Designing a small binder against a fungal heterokaryon incompatibility protein

An alanine sits between two glutamates on one of the target's helices, a small nonpolar spot in an acidic stretch. That was the site for a 64-residue minibinder. The target was a heterokaryon incompatibility domain-containing protein from Pezizomycotina, possibly just one domain of it. Every structure and outcome here is a computed prediction, and nothing was measured in an assay.

The target sequence: MTTYTLSIVVYGEGDDPNNRSHWAIVFHGAGADRGNLLQVSLIDRDRLWYQFDRRDDIAILSQNSEGYFQVATLTASQRVQAISIISKEPPPRNGRDRCQDWTMNCLIALEAEDLVPPGTSEWINGLVGRSATGLAQAVGGRWIANSR

The starting binder: MKEELLKIAGEQDSTVYEKLIIYFYEKYSEDPSLSEEEIAIKVAKKMSRRTPPFEAFLRRLLRR

This is the structural model for those sequences.
Amino acid sequence: MTTYTLSIVVYGEGDDPNNRSHWAIVFHGAGADRGNLLQVSLIDRDRLWYQFDRRDDIAILSQNSEGYFQVATLTASQRVQAISIISKEPPPRNGRDRCQDWTMNCLIALEAEDLVPPGTSEWINGLVGRSATGLAQAVGGRWIANSR
Amino acid sequence: MKEELLKIAGEQDSTVYEKLIIYFYEKYSEDPSLSEEEIAIKVAKKMSRRTPPFEAFLRRLLRR
């Protein structure tokens, strides 16, 4: 049976409260170094407007990523459903929410649809705003650092 | 009943619980055959695993 991992990729150290890390969701196979990335990208810095961005078959770790951590394991059919839900989550347009807030809304929807375990959203919500170093410490063995 | 569930979420200081409750209510409200009480029971069942106050609320709805 083929299973997929849902992970969060972290870009930038984010140790400045005014300049938090960027988060993206990635689906990948166990031990894979490539995956399918779903995120929102800032398109208007003054209004804090974001646009949905999906990239398939890309390296999980890049020049700017600090690392990533595993959130949940899904079946192939659960992955298809999860991607559909994430792709429909409205990007931030309220002048307040950023990429980490959008990621939280995605996880809440996934948890409500039983695609991630109960409690996942509270766990990840406790990580919002932490630096990459703080995230690595909090998630322990789930963390995979970029050794760049 | 919705208001009582949201009050519990507020007492737990949890935006996540609040958003889950709202999500479940919107989902179950799409079914016109469900009464408000039936929706509240379904939502309370989903929330009951998360913290004892939600379980206590569910027990009161079930009148045991």

The binder's second helix lay against the target's Ile108, Ala112 and Glu122, while its third helix reached Glu111 and Asp114. Each variant was made from the best design so far, the incumbent, and compared with it. Throughout, residues numbered above 100 are the target's and the rest are the binder's.

The first variant was D13G/V16P/Y23I. Asp13, in a loop, had no lasting target contact. Val16 rested on Ser121, Glu122 and Asn125, and Tyr23 lay over Ala109, Ala112 and Glu113, hydrogen bonding to the last. Computed binding went up, and this became the incumbent. Pro16 added Ile108 to the valine's contacts, while Ile23 kept only Ala112. Elsewhere, Leu20 gained Glu111 and Arg50 gained Pro118. Proline fits well near the start of a helix, and a smaller residue at 23 may have let that helix settle closer, though the mutations cannot be credited separately.

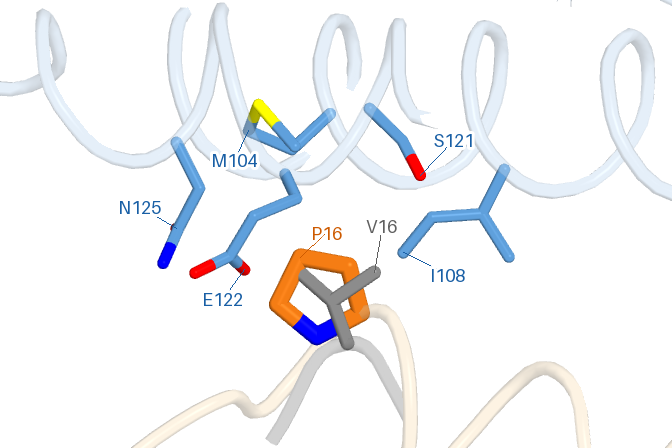
V16P beside the target's Ile108, Ser121, Glu122 and Asn125, with the old side chain gray, the new one orange and target residues blue. Dashes in these pictures mark polar contacts in a single prediction; the text goes by what most predictions agree on, which may be fewer bonds.

Y17L/L20A/I23V/F24M ran along the second helix. Tyr17 leaned on Glu122, Leu20 covered Ile108, Glu111 and Ala112, and Ile23 and Phe24 both met Ala112. The set was predicted to be severely damaging, and no reliable bound arrangement emerged. All the replacements were smaller, so the nonpolar face was probably left underfilled.

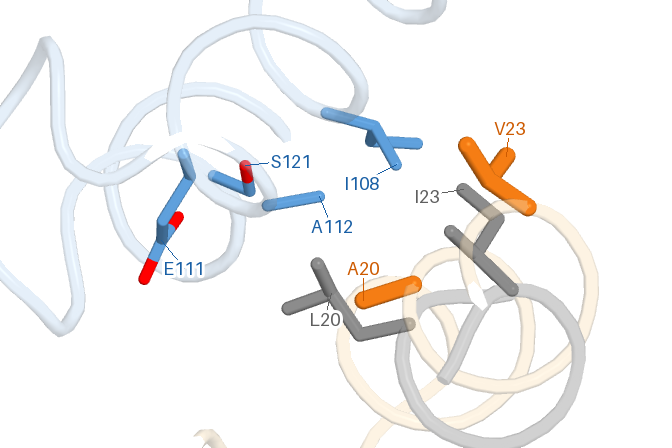
L20A and I23V near Ile108, Glu111 and Ala112.

Next came P16T/Y17H/R50V. Pro16 sat among Ile108, Ser121, Glu122 and Asn125, Tyr17 touched Glu122, and Arg50 lay against Pro118 and formed a salt bridge with Glu111. Computed binding fell sharply. Thr16 kept the proline's contacts and even hydrogen bonded to Glu122, but His17 only grazed that glutamate, and Val50 merely brushed Glu111, Pro118 and Gly119. The new hydrogen bond apparently could not repay the lost packing and charge pair.

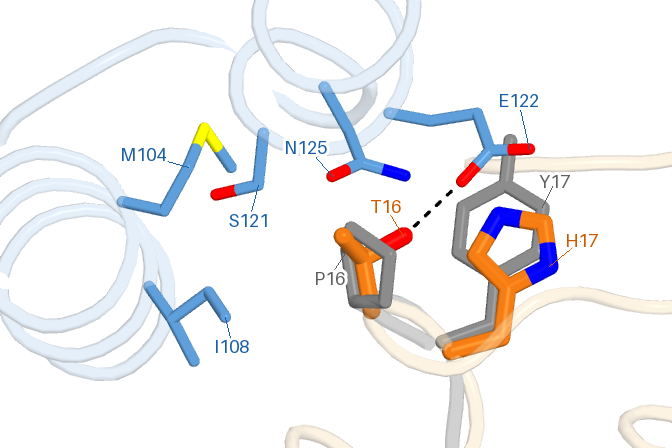
P16T and Y17H with Ile108, Ser121, Glu122 and Asn125.

In R49K/L58Y, the third helix's Arg49 had only skimmed Pro118, and the fourth helix's Leu58 had no regular contact with the target. The pair was predicted to be strongly advantageous and was carried forward. Lys49 now rested against Pro118, plausibly because its flexible hydrocarbon stem could lie along the ring. Tyr58 stayed off the interface. It may have helped the binder's fold, but the contacts alone hardly explain so large a gain.

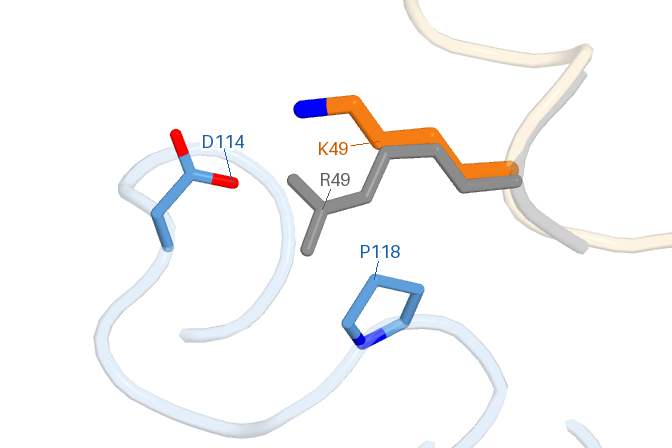
R49K beside Asp114 and Pro118.

S14K/L20F/I23M/K27R altered the loop serine that hydrogen bonded to Glu122, the central Leu20, an Ile23 now in light contact with Ile108 and Ala112, and the lysine paired with Glu113. Computed binding dropped steeply, with no trustworthy placement on the target. A rigid ring may fit poorly in the leucine's space, and losing the serine's hydrogen bond could have added to the cost.

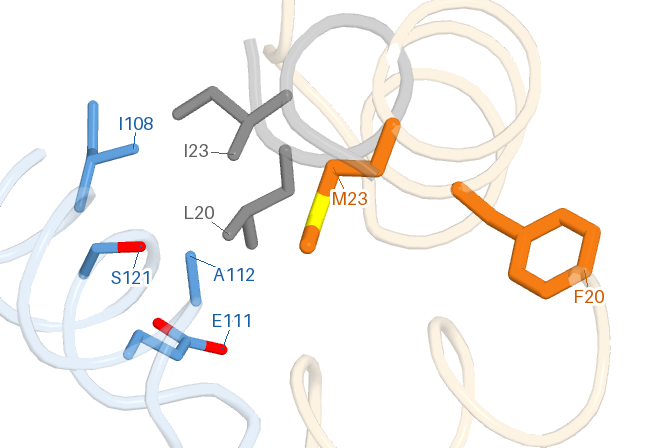
L20F and I23M near Ile108, Glu111 and Ala112, overlaid on the earlier design's pose.

L20M/K27H replaced just the leucine over Ile108, Glu111 and Ala112 and the lysine bridging to Glu113. This was predicted to be very damaging, and the complex could not be modelled with confidence. Methionine is nonpolar but lacks leucine's branched shape, while histidine is shorter than lysine and mostly uncharged. Either change could have been responsible.

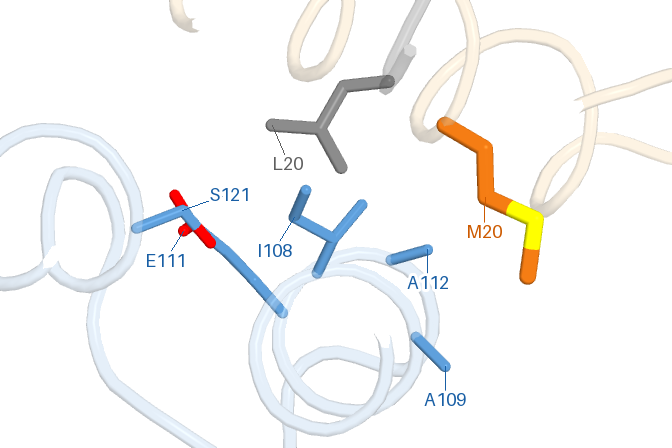
L20M among Ile108, Ala109, Glu111 and Ala112.

With P16L/Y17D/K46E/R50F, the mutations fell on the proline and tyrosine against Glu122 and on the basic residues paired with Asp114 and Glu111. Computed binding went far down, leaving no dependable pose. Electrostatics is a likely reason, since the variant removed positive charges and put carboxylates where they would face Glu122 and Asp114.

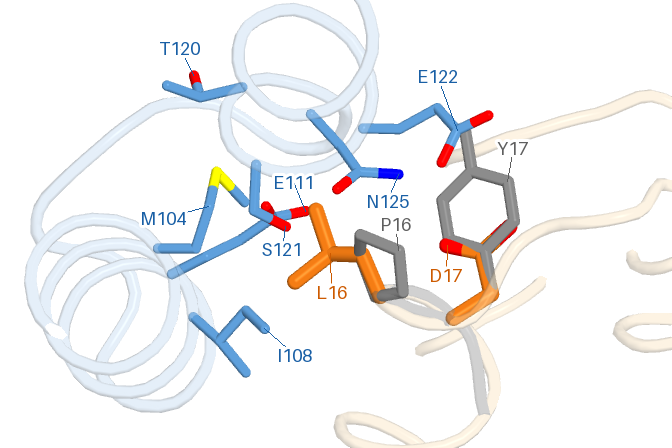
P16L and Y17D near Ile108, Ser121, Glu122 and Asn125, overlaid on the earlier design's pose.

Then came K19H/F24Y/K49Y/R50V. Lys19 lay on Ile108 and hydrogen bonded to Asn105, Phe24 met Ala112, Lys49 met Pro118, and Arg50 engaged both Pro118 and Glu111. The combination was predicted to be highly damaging. His19, Tyr24 and Tyr49 kept the old packing partners, but the bond to Asn105 vanished and Val50 made no sustained contact. As before, valine seemed too short to stand in for arginine, and the binder had also shed positive charge against an acidic surface.

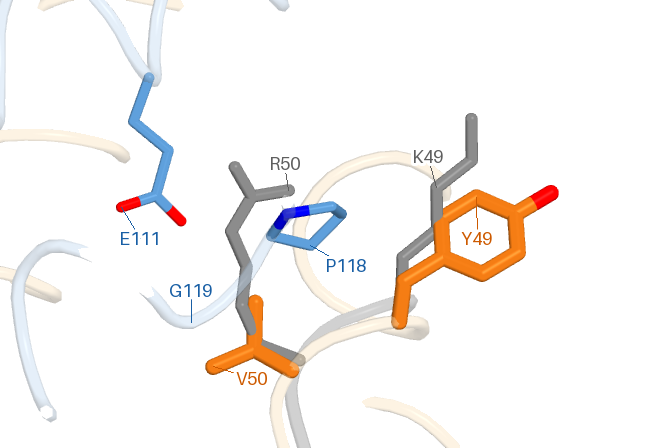
R50V and K49Y beside Glu111, Pro118 and Gly119.

K46S/R50L was confined to the third helix, where Lys46 paired with Asp114 and Arg50 with Glu111. A large fall in computed binding followed, and the binder's position became uncertain. Neither serine nor leucine can form a salt bridge. Since the second helix was unchanged, its contacts seemed insufficient to hold the binder without these charged partners.

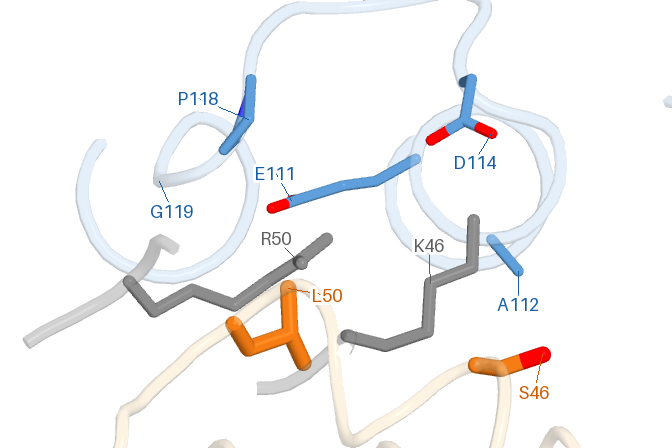
R50L and K46S near Glu111, Asp114 and Pro118.

P16A/Y17D/K19Q/L20K rewrote the early part of the second helix, which spanned Asn105, Ile108, Glu111, Ala112 and the patch around Glu122. It was predicted to be heavily damaging, with no convincing complex. Lys20 would bring a charge onto the nonpolar Ile108 and Ala112, and Asp17 would again face Glu122, both plausible penalties.

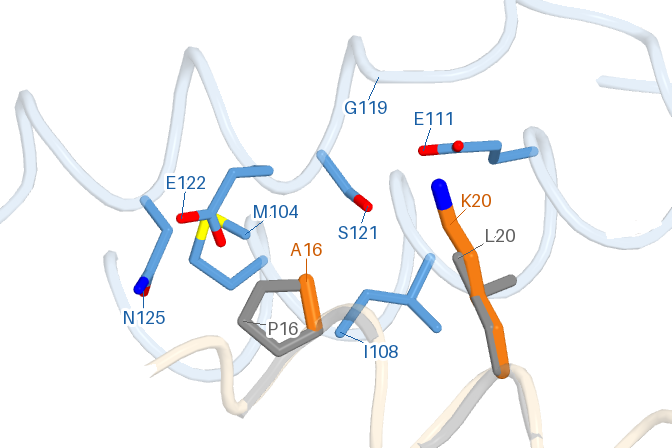
P16A and L20K near Ile108, Glu111, Ser121 and Glu122, overlaid on the earlier design's pose.

In T15K/F24W/K27R/I39V, Thr15 and Ile39 had no persistent target contacts, Phe24 rested on Ala112, and Lys27 paired with Glu113. Computed binding rose, making this the incumbent. Trp24 and Arg27 kept those contacts, and each added a hydrogen bond to the backbone of Ala112. Near a helix's end, backbone carbonyls often lack partners, and the indole NH and guanidinium are well suited to supply them. K27R had also appeared in the losing variant with L20F, which suggested that the other mutations there had done the harm.

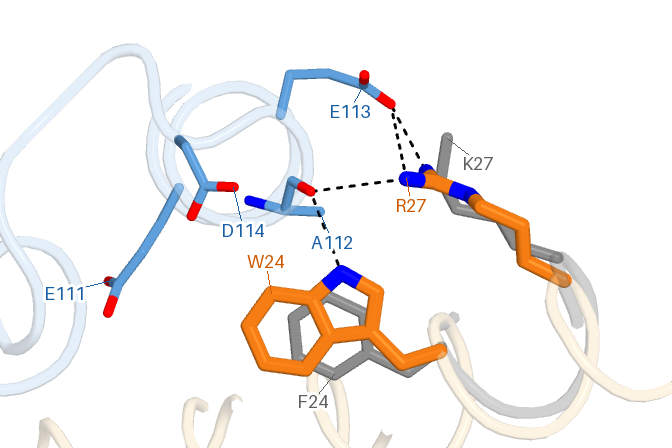
F24W and K27R around Ala112 and Glu113.

P16E/I23Q/K49F changed the proline between Ile108 and Glu122, the isoleucine on Ala112 and the lysine on Pro118. The prediction was that this would be severely damaging, and no binding mode stood out as credible. Glu16 may have been repelled by Glu122, while Gln23 put a polar amide where a hydrocarbon had been.

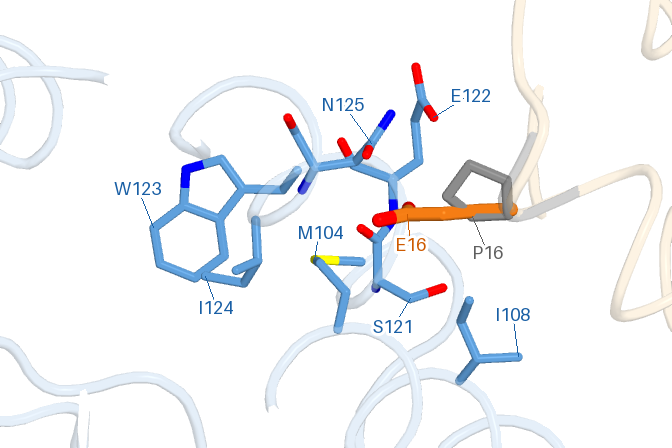
P16E near Ile108, Ser121, Glu122 and Asn125, overlaid on the earlier design's pose.

R27P/R50Q exchanged the arginine that held Glu113 and the Ala112 backbone, and the one that held Glu111 and Pro118. Computed binding plunged, and the pose was unreliable. Neither replacement carries a charge, and proline this far into a helix would probably distort it, unlike proline near its start.

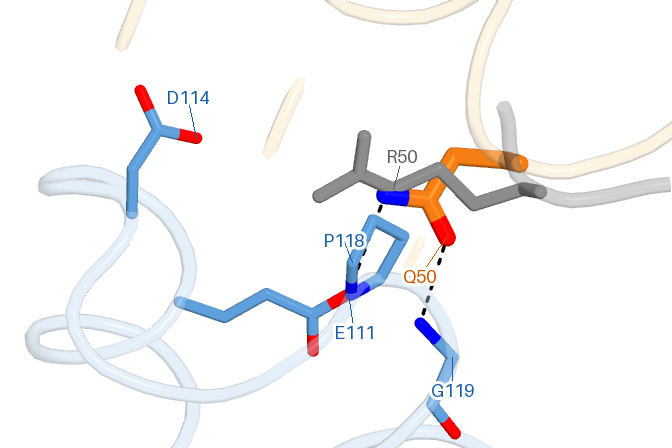
R50Q beside Glu111, Asp114 and Pro118.

Y17K/R27V acted on opposite ends of the second helix, at the tyrosine on Glu122 and the arginine on Ala112 and Glu113. It was predicted to be very damaging and gave no well-defined complex. Valine offers neither the arginine's charge nor its hydrogen bond donors. A lysine near Glu122 might look attractive, but any benefit apparently failed to offset the loss of the ring and the arginine.

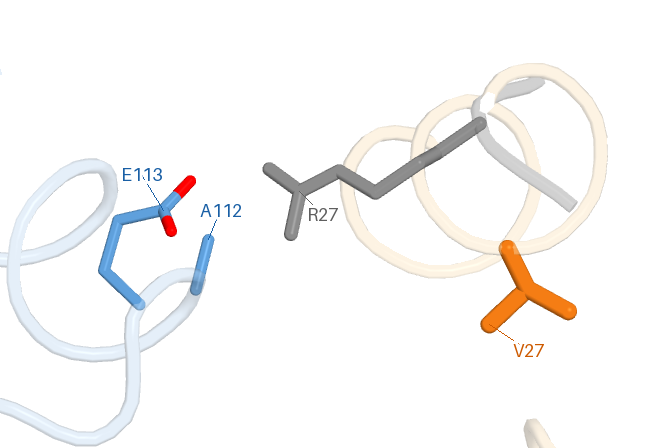
R27V near Ala112 and Glu113, overlaid on the earlier design's pose.

I23Y/E30K/K46R/K49R restored the original residues at 23 and 49, over Ala112 and Pro118. It also changed Lys46, the partner of Asp114, and Glu30, which had no stable target contact. Down went computed binding, by a wide margin, and the binder could not be placed with assurance. The net charge had become more positive, so charge alone was evidently not enough. The bulkier side chains may have fitted poorly, although Tyr23 and Arg49 had both been accommodated in the starting design.

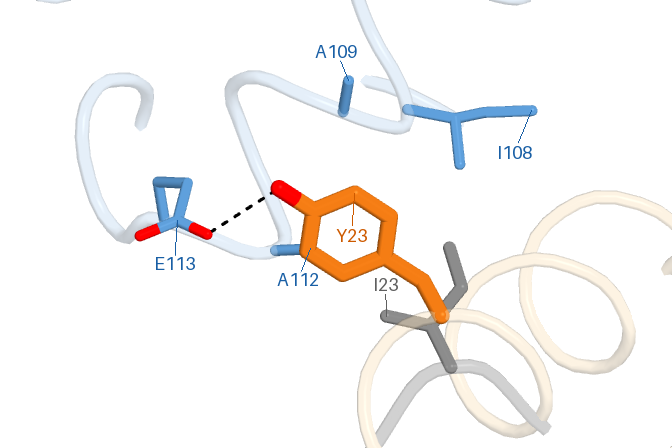
I23Y beside Ile108, Ala109, Ala112 and Glu113.

L20I/W24Y/R27I involved the leucine spanning Ile108, Glu111 and Ala112, and the residues bonded to the Ala112 backbone. These mutations were predicted to be strongly damaging, with the bound arrangement left in doubt. Ile27 cannot pair with Glu113, tyrosine places its donor differently from tryptophan, and isoleucine branches closer to the backbone than leucine. Any of these could have mattered.

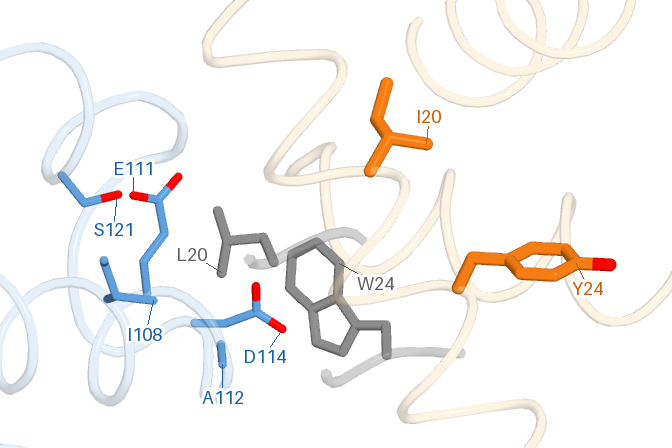
L20I and W24Y near Ile108, Glu111 and Ala112, overlaid on the earlier design's pose.

W24F/V39I/A40G returned 24 and 39 to their starting residues and changed the neighboring alanine. Of these, only Trp24 had steadily touched the target, through packing and a hydrogen bond at Ala112. Computed binding went down, though less than for the other losing variants. Phe24 kept the packing but lost the hydrogen bond. That supported a role for the indole NH, although Gly40 may also have loosened the third helix.

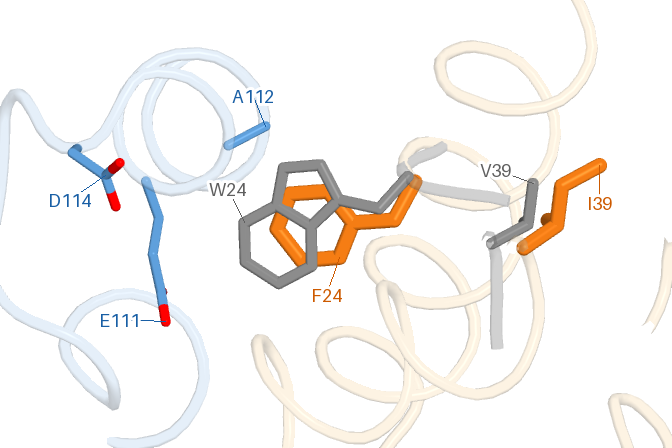
W24F and V39I, with Glu111, Ala112 and Asp114.

P16R/L20F/K49R/R50Y replaced the proline and leucine that shared Ile108, along with the lysine on Pro118 and the arginine paired with Glu111. The variant was predicted to be highly damaging and yielded no believable pose. Larger residues at 16 and 20 may have crowded the interface, and tyrosine could not supply the salt bridge.

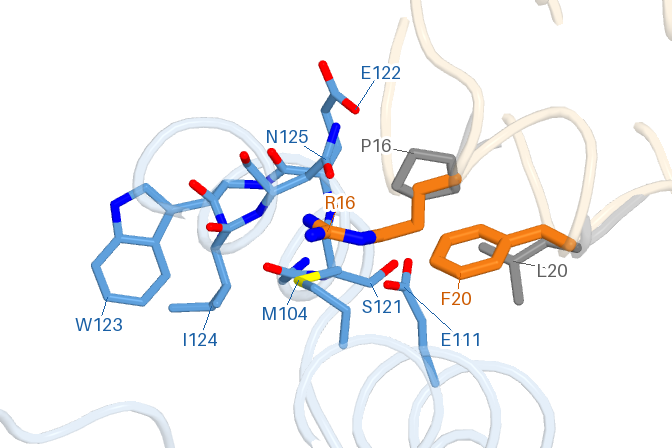
P16R and L20F near Glu111, Ser121, Glu122 and Asn125, overlaid on the earlier design's pose.

The best design overall therefore combined D13G/V16P/Y23I, R49K/L58Y and T15K/F24W/K27R/I39V. Its computed binding was far above that of the starting design, and its interface was predicted with confidence.

The final binder: MKEELLKIAGEQGSKPYEKLIIIWYERYSEDPSLSEEEVAIKVAKKMSKRTPPFEAFYRRLLRR

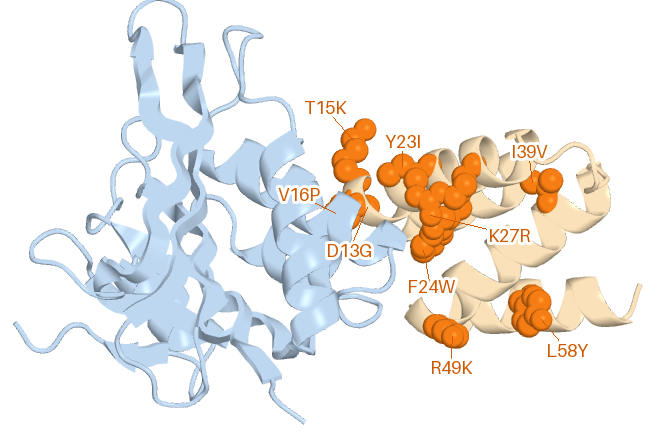
The whole final complex, with the target pale blue, the binder pale orange and the side chains that differ from the start as orange spheres.

For this target, the predictions favored a snug nonpolar center: Pro16 between Ile108 and the Glu122 patch, Leu20 across Ile108 and Ala112, and Ile23 on Ala112. Beside it they favored hydrogen bond donors for the Ala112 backbone, supplied by Trp24 and Arg27. The acidic rim was best met by long basic side chains, with Arg27 at Glu113, Lys46 at Asp114 and Arg50 at Glu111. Ser14 and Tyr17 against Glu122, Lys19 on Ile108 and Lys49 on Pro118 completed the interface.

The predictions argued against reshaping Leu20, putting polar groups in the center, placing acids opposite Glu122 or Asp114, and removing the charge at 27, 46 or 50. Because every variant carried several mutations, these preferences are firmer as a pattern than for any single residue.